# A nanobody against a bacterial fibronectin type III domain

The nanobody covers a patch of β-strands and an adjoining loop on its target, a bacterial fibronectin type III domain-containing protein. The patch offers an exposed tryptophan, small aliphatic side chains and a few charges. All structures and binding outcomes here are computed, not measured.

Target sequence: MTRLNLITLAAMANAPAPPKGVTIEGAVTPNTTLKWQAQSGAAAYRVWWRSTTAPQWQHSRWVAADAMPANQLTLSNIVIDDWFFGVSAVSADGYESPVVFPGDPGSF

Starting nanobody: QVQLQESGGGLVQPGGSLRLSCAASGRTSSRYVMGWFRQAPGKGREFVASILTKVKGTDYTDSVKGRFTISRDNAKNTMYLQMNNLKPEDTATYYCARDDAGISENDPDGYDHWGQGTQVTVSS

A model of the two together, with the target as the first chain:
Amino acid sequence: MTRLNLITLAAMANAPAPPKGVTIEGAVTPNTTLKWQAQSGAAAYRVWWRSTTAPQWQHSRWVAADAMPANQLTLSNIVIDDWFFGVSAVSADGYESPVVFPGDPGSF
Amino acid sequence: QVQLQESGGGLVQPGGSLRLSCAASGRTSSRYVMGWFRQAPGKGREFVASILTKVKGTDYTDSVKGRFTISRDNAKNTMYLQMNNLKPEDTATYYCARDDAGISENDPDGYDHWGQGTQVTVSS
Repeated sequence: MTRLNLITLAAMANAPAPPKGVTIEGAVTPNTTLKWQAQSGAAAYRVWWRSTTAPQWQHSRWVAADAMPANQLTLSNIVIDDWFFGVSAVSADGYESPVVFPGDPGSF
Repeated sequence: QVQLQESGGGLVQPGGSLRLSCAASGRTSSRYVMGWFRQAPGKGREFVASILTKVKGTDYTDSVKGRFTISRDNAKNTMYLQMNNLKPEDTATYYCARDDAGISENDPDGYDHWGQGTQVTVSS
């Protein structure tokens, strides 16, 4: 607990603000696409997902802030209804924002 | 143009350690994911580890977490894979790879550039 608290305080003080405008789509496809707005101070983002029954994040992928395509990620063969998703922003020094959940499909 | 060259493979006893190197030659870029994959006989290439070099963001396959460490020396333009506590199931040809899109990939089809491979054999 103490070690986690120190790491959390450093991350919050030096991390970018959490990503905004996080959306998700994949209603009729085996794939899930996340999109988000570019976040000032982010050098990269992490896209997270976990089984709807898992207590913590299980998987992630990194997306550079200047990646092509920018500010989005399509996860092949990850069915939107089976998973929870999130996005965090990461500074050049490695400090990570809280993970933000997308809105429901169709709720922007 | 990017060329990747692996080294450091060899024969090792179970419980032993090896350090693989992947030297990159060609133009420097600020946006890359580099990764290690392995292929055992009769199997496809499987993801081992990746690093997003811009922020030192790392990912590992579950079977190597806590045993393998990916790193990069920007001055030498070299990526490393430190492999500790090696097991017979780690026996494979190890490949380094690079993706220029800036998105980490666990699927080998997402990587544009590959080395020739280096053999790691863990004898029981």

Numbering is sequential along each chain. Target residues are labelled as such, and all others belong to the binder. Each mutant is built on and compared with the template, meaning the best design so far.

## CDR2 and CDR3 along the target strand

The first mutant, D59G, removes a CDR2 side chain that only grazes target S60, R61 and W62. According to the structural model, the replacement greatly decreases binding. No reliable pose emerges, and such light contacts do not explain the loss. The aspartate may help hold CDR2 in shape.

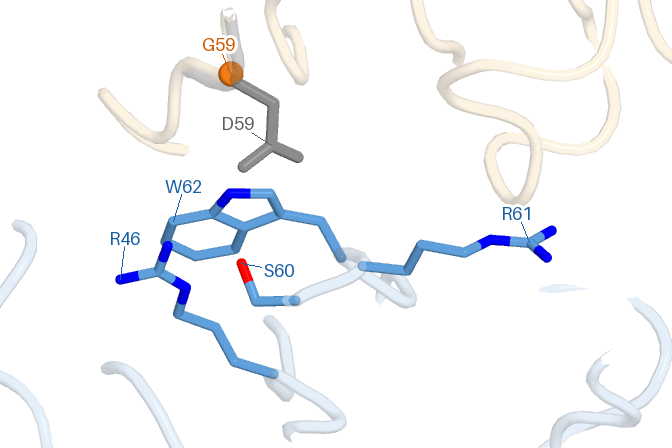
D59G overlaid on the template's pose near target R46, S60, R61 and W62, with the old side chain gray, the new one orange and target residues blue. The close-ups each come from a single predicted structure, whose polar contacts are dashed; the text counts only contacts that most of the models share.

S104R replaces a CDR3 serine that rests on target W62, pairs with it backbone to backbone and adds a side-chain hydrogen bond to its main chain. The result is predicted to be a far looser binder than the template. Its placement is uncertain; arginine is probably too long to take over the serine's short-range bond.

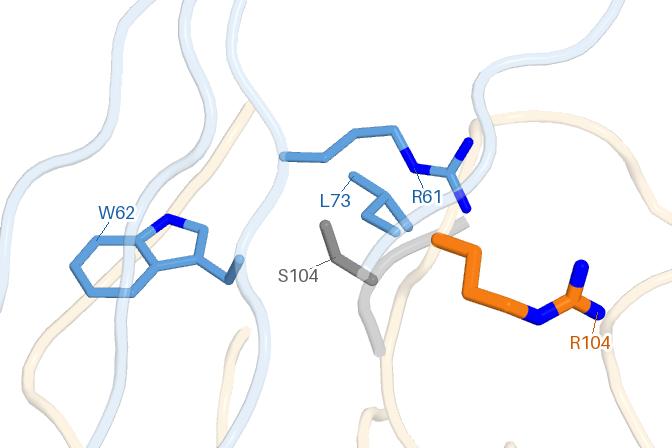
S104R overlaid on the template's pose, with target R61, W62 and L73.

S104W puts an aromatic ring in place of the same serine beside target W62. With it, predicted affinity falls steeply. The model finds no dependable pose, which suggests that bulk is a poor substitute for a small hydroxyl where two backbones meet.

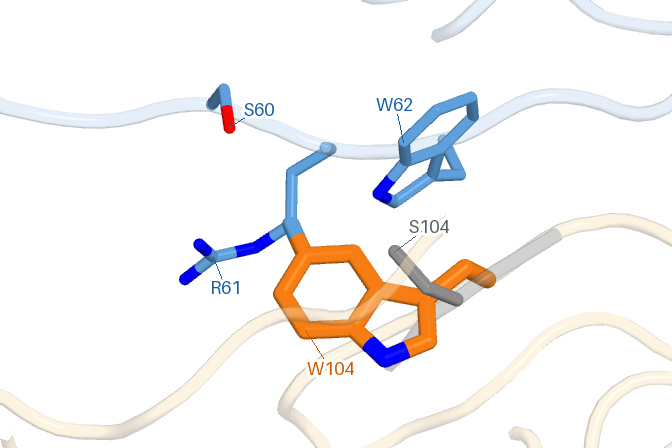
S104W with target S60, R61 and W62.

T58M and G102V come together. T58 brushes target W62, while G102 forms a backbone hydrogen bond with target A64. The pair renders the binder much less potent in the model, and no clear pose remains. A branched valine could crowd the backbone pairing, but the two effects cannot be separated.

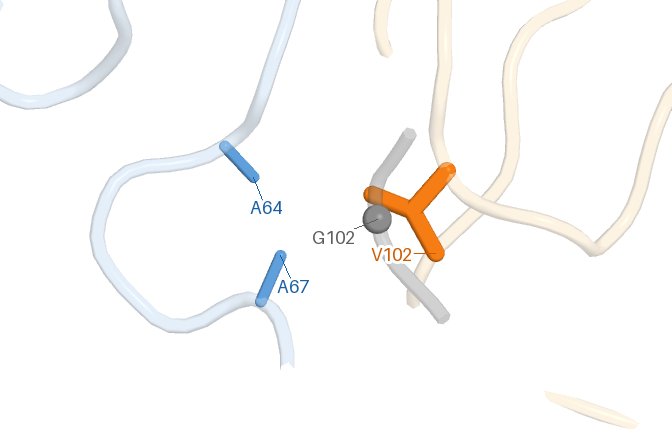
G102V with target A64 and A67.

## CDR1 and the target loop

R31S shortens a CDR1 arginine that lies against target D66. Predicted binding after R31S is stronger, and this mutant becomes the template. S31 hydrogen-bonds to target D66 through both its backbone and its side chain. The arginine formed no salt bridge despite its charge, and a short hydroxyl seems better placed to reach the carboxylate.

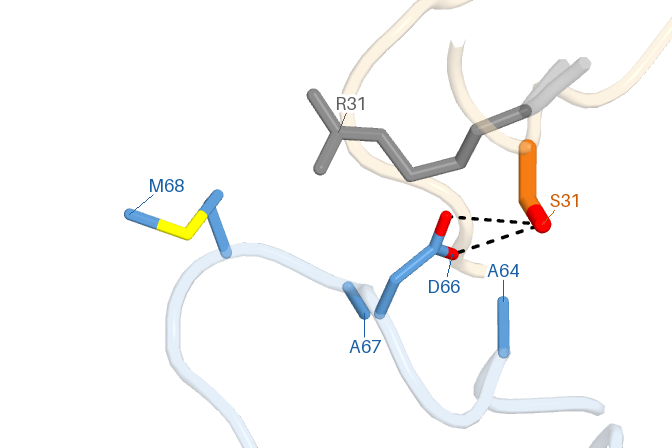
R31S with target A64, D66, A67 and M68.

Next door, S30R lengthens a residue that has only glancing contact with target D66. The predicted effect on affinity is beneficial, and R30 is carried forward. It hydrogen-bonds to the backbone of target D66 and packs against target D66 and M68, while V55 gains contact with target V90. Arginine's reach probably lets it cover loop surface that serine could not.

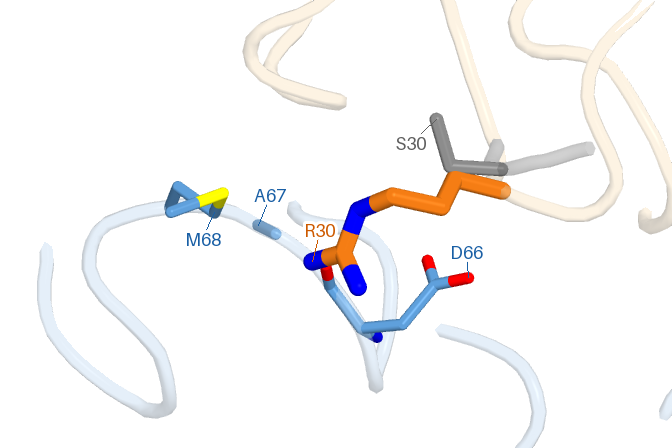
S30R with target D66, A67 and M68.

## Around target W62

D59Y replaces the aspartate that now skims target S60 and W62. According to the model, it sharply decreases binding. The tyrosine packs against target R46 and W48, K56 reaches target A92 and D93, and E105 forms a salt bridge with target R46. However, K54 loses its salt bridge to target D66, and V55 leaves target A44 and W62. The new contacts apparently do not make up for the old ones.

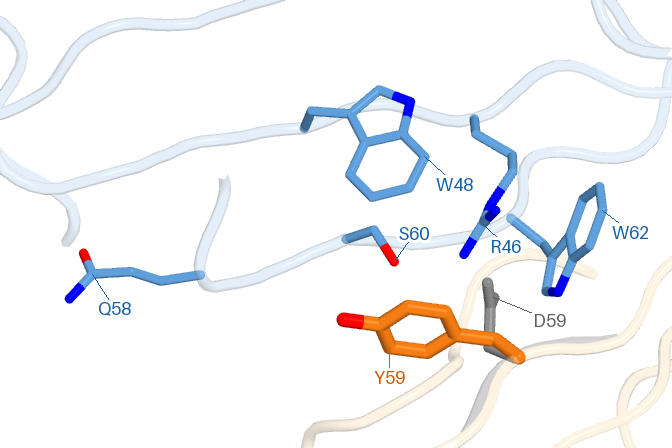
D59Y with target R46, W48, S60 and W62, the old binder overlaid on the new pose.

D59A trims that same lightly touching aspartate to a methyl group. The mutant is expected to bind far more loosely than the template, and it has no trustworthy pose. Since glycine, tyrosine and alanine all fare badly, the aspartate itself seems to matter, perhaps through loop shape or attraction to nearby target arginines.

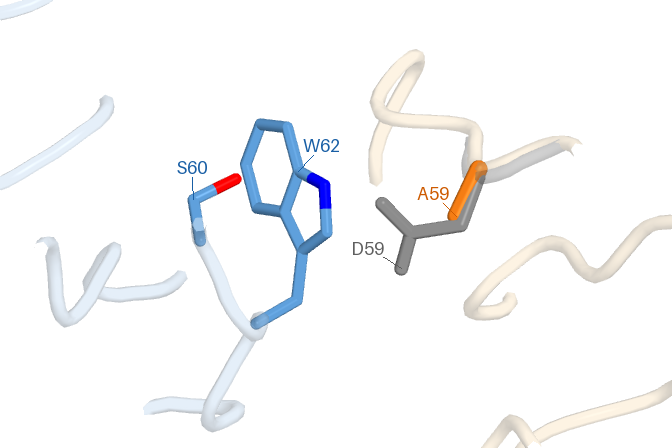
D59A overlaid on the template's pose, with target S60 and W62.

G57P stiffens CDR2 at a glycine just within reach of target W62. With it, computed affinity drops heavily. Proline packs on the tryptophan, but L52 and V55 lose their hold on that ring, and V55 also leaves target V90. The loop may need a backbone shape that glycine allows.

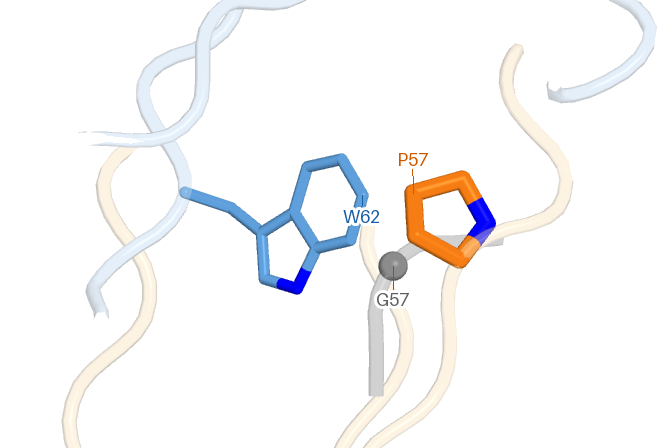
G57P with target W62.

S104P replaces the serine that bonds to and rests on target W62 and, in this template, also makes a backbone hydrogen bond to target R61. It renders the binder far less potent in the prediction. The bond to target R61 and the packing survive, but the hydrogen bonds to target W62 disappear. Proline has neither a backbone NH nor a hydroxyl, which probably explains the loss.

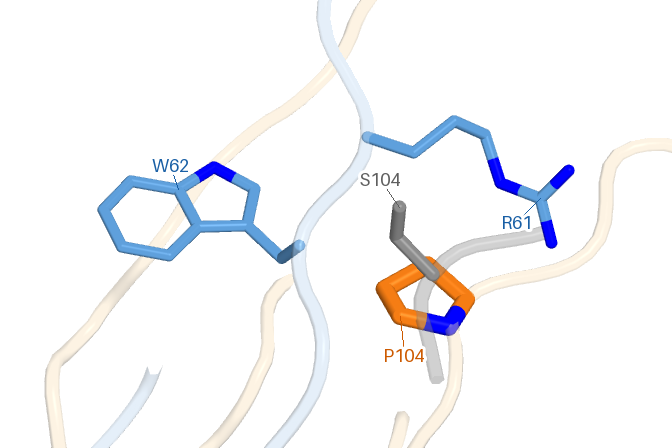
S104P with target R61 and W62.

G57L adds a flexible hydrophobic side chain where glycine grazes target W62. Modelled binding after this replacement is weaker. Leucine packs against target W62 and V90, and V33 also reaches the tryptophan, but V55 loses both of those target residues and K54 loses its salt bridge. Leucine appears to displace existing packing more than it adds to it.

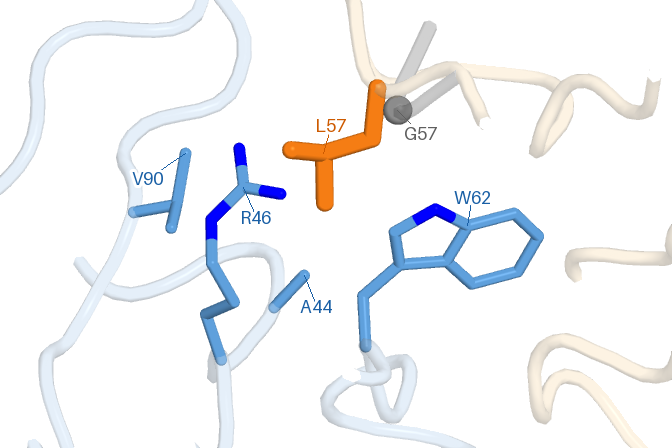
G57L with target A44, R46, W62 and V90.

G57Y offers an aromatic ring at the same light contact with target W62. Its expected effect on affinity is detrimental. Tyrosine does pack on the tryptophan, but the pose shifts. Y32 meets target A64 and K56 meets target A92 and D93, while R30 leaves target M68 and S31 loses its bonds to target D66. Accommodating the ring seems to cost the binder part of its CDR1 grip.

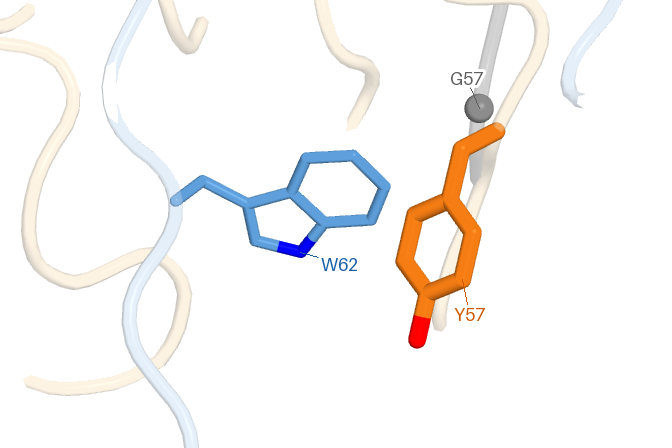
G57Y with target W62, the old binder overlaid on the new pose.

The next mutant combines L52F and I103V. L52 packs against target W62 and A64, and I103 against target V63 and A67. According to the model, the pair greatly decreases binding and leaves no settled pose. Phenylalanine may overfill one site or valine underfill the other, but neither is tested alone.

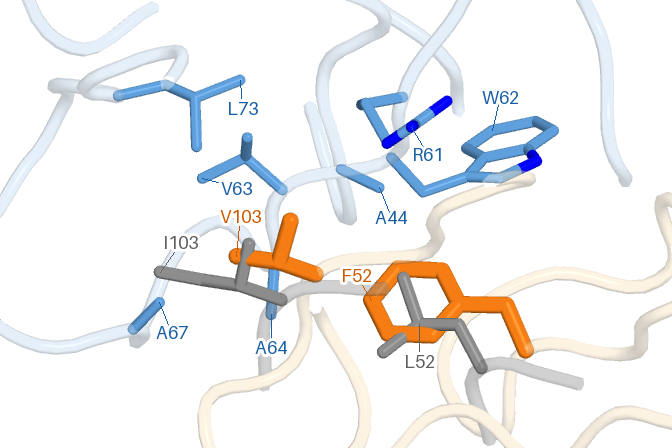
L52F and I103V with target W62, V63, A64 and A67.

G57D places a negative charge at the glycine bordering target W62. The resulting binder is predicted to be much looser than the template. Aspartate forms a salt bridge with target R46 and packs on target W62 and V90, but it also sits near the like charge of target E96. V33 and K56 gain contacts, whereas R30 leaves target M68, L52 leaves target A64, and S31 loses its side-chain bond to target D66. Repulsion may contribute, though the shared problem at position 57 seems to be that any side chain unsettles other contacts.

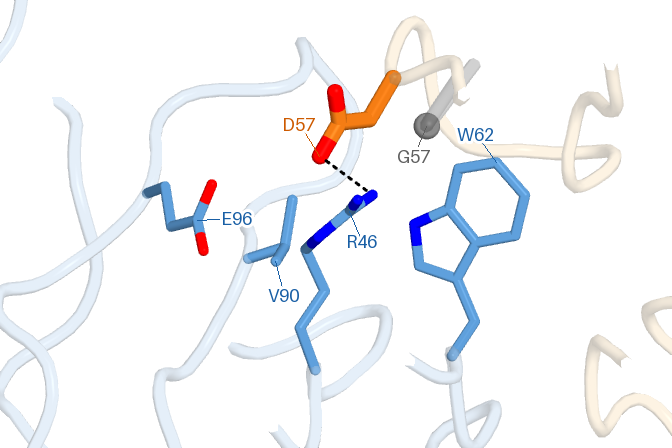
G57D with target R46, W62, V90 and E96, the old binder overlaid on the new pose.

## CDR3 and the flank of CDR2

A101R and E105S are made together in CDR3. A101 pairs its backbone with that of target M68, and E105 forms a salt bridge with target R61. With both replacements, predicted affinity rises, and this mutant becomes the template. R101 keeps the backbone bond, while S105 barely reaches target R61. The contacts do not explain the gain, and neither replacement can be credited alone, but the salt bridge appears dispensable in this combination.

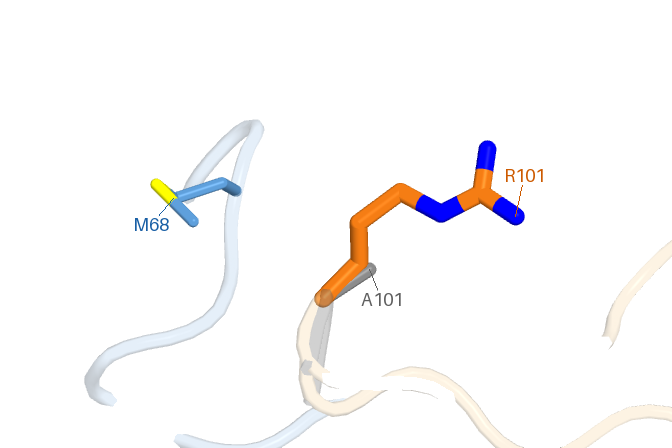
A101R with target M68.

G57L is then paired with D100E. G57 still grazes target W62, and D100 lightly touches target M68. The combination renders the binder much less potent in the model. Leucine packs on target W62 and V90, V55 loses those residues along with target A44, and E100 makes no lasting target contact. Displacement of V55 is probably part of the cost.

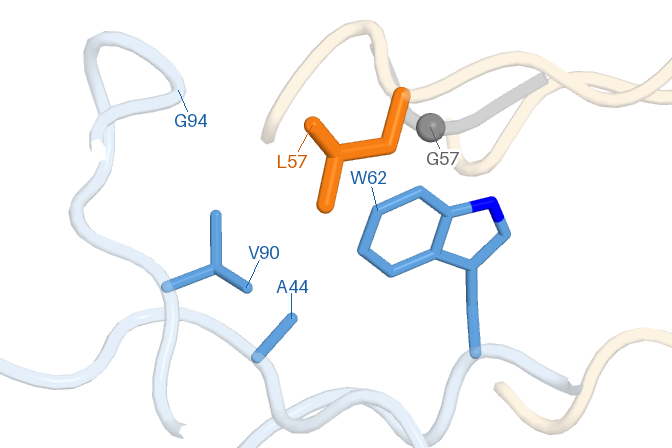
G57L in the double mutant, with target A44, W62, V90 and G94.

G57L is also tried alone on this template, again replacing the glycine beside target W62. Predicted binding is weaker. Leucine rests on the tryptophan, V55 loses target W62 and V90, and the salt bridge from K54 to target D66 breaks, much as before. The decline is smaller than in the double mutant, suggesting that D100E adds a penalty there.

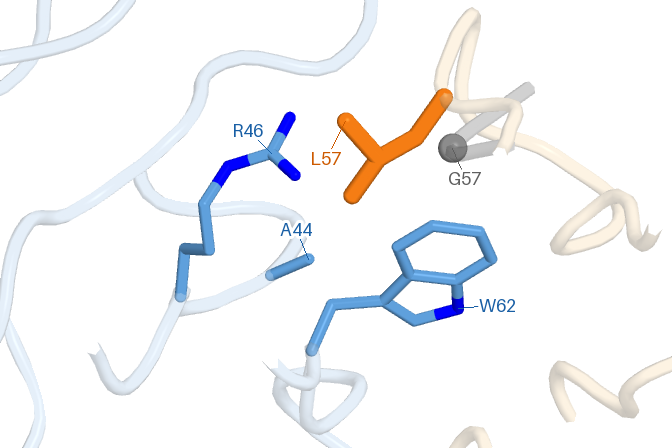
G57L alone, with target A44, R46 and W62.

D109E lengthens a CDR3 aspartate that has no persistent contact with the target. No appreciable effect on affinity is expected, and the template keeps D109. Glutamate also stays clear of the target, so a swap that preserves the charge probably changes little.

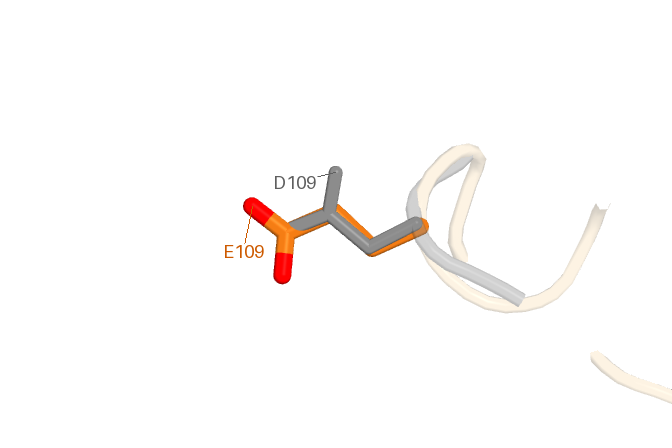
D109E, with no target residue close enough to draw.

I103E puts a charge in place of the isoleucine lying against target V63 and A67. According to the model, it greatly decreases binding. Glutamate touches target L73 instead, and V55 loses target V90. A carboxylate is probably a poor match for this nonpolar patch.

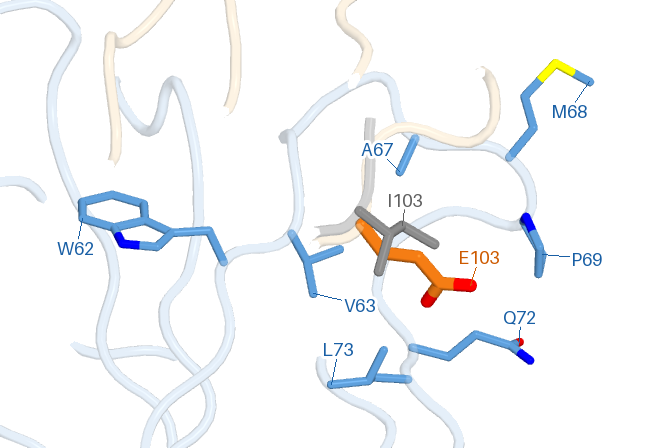
I103E with target V63, A67, M68 and L73.

## The whole interface

The best design carries S30R, R31S, A101R and E105S. It has a confidently modelled interface and is predicted to bind far better than the starting nanobody.

Final nanobody: QVQLQESGGGLVQPGGSLRLSCAASGRTSRSYVMGWFRQAPGKGREFVASILTKVKGTDYTDSVKGRFTISRDNAKNTMYLQMNNLKPEDTATYYCARDDRGISSNDPDGYDHWGQGTQVTVSS

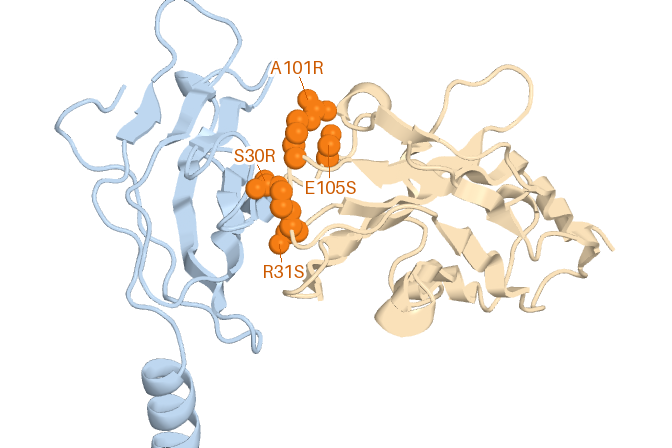
The final complex, with the target pale blue, the binder pale orange and side chains that differ from the start shown as orange spheres.

The predictions favor a binder whose CDR3 backbone runs along the target's, with R101 bonded to target M68, G102 to target A64, and S104 to target R61 and W62. Position 104 suits a small hydroxyl side chain with a free backbone NH, and position 103 a hydrophobic one against target V63 and A67. R101 and S105 are favored as a pair.

In CDR2, the modelled interface relies on aliphatic L52 and V55 around target W62, with V55 also covering target A43, A44 and V90 and the T58 backbone bonded to target W62. Target D66 is best served by the positive charge of K54, a short hydrogen-bonding serine at 31 and a long arginine at 30 that also reaches target M68.

The predictions argue against adding a side chain at G57, replacing D59, placing bulk or proline at 104, and putting a negative charge at 103. New packing or salt bridges at the edge of the site are not favored when they cost the established contacts with target W62 and D66.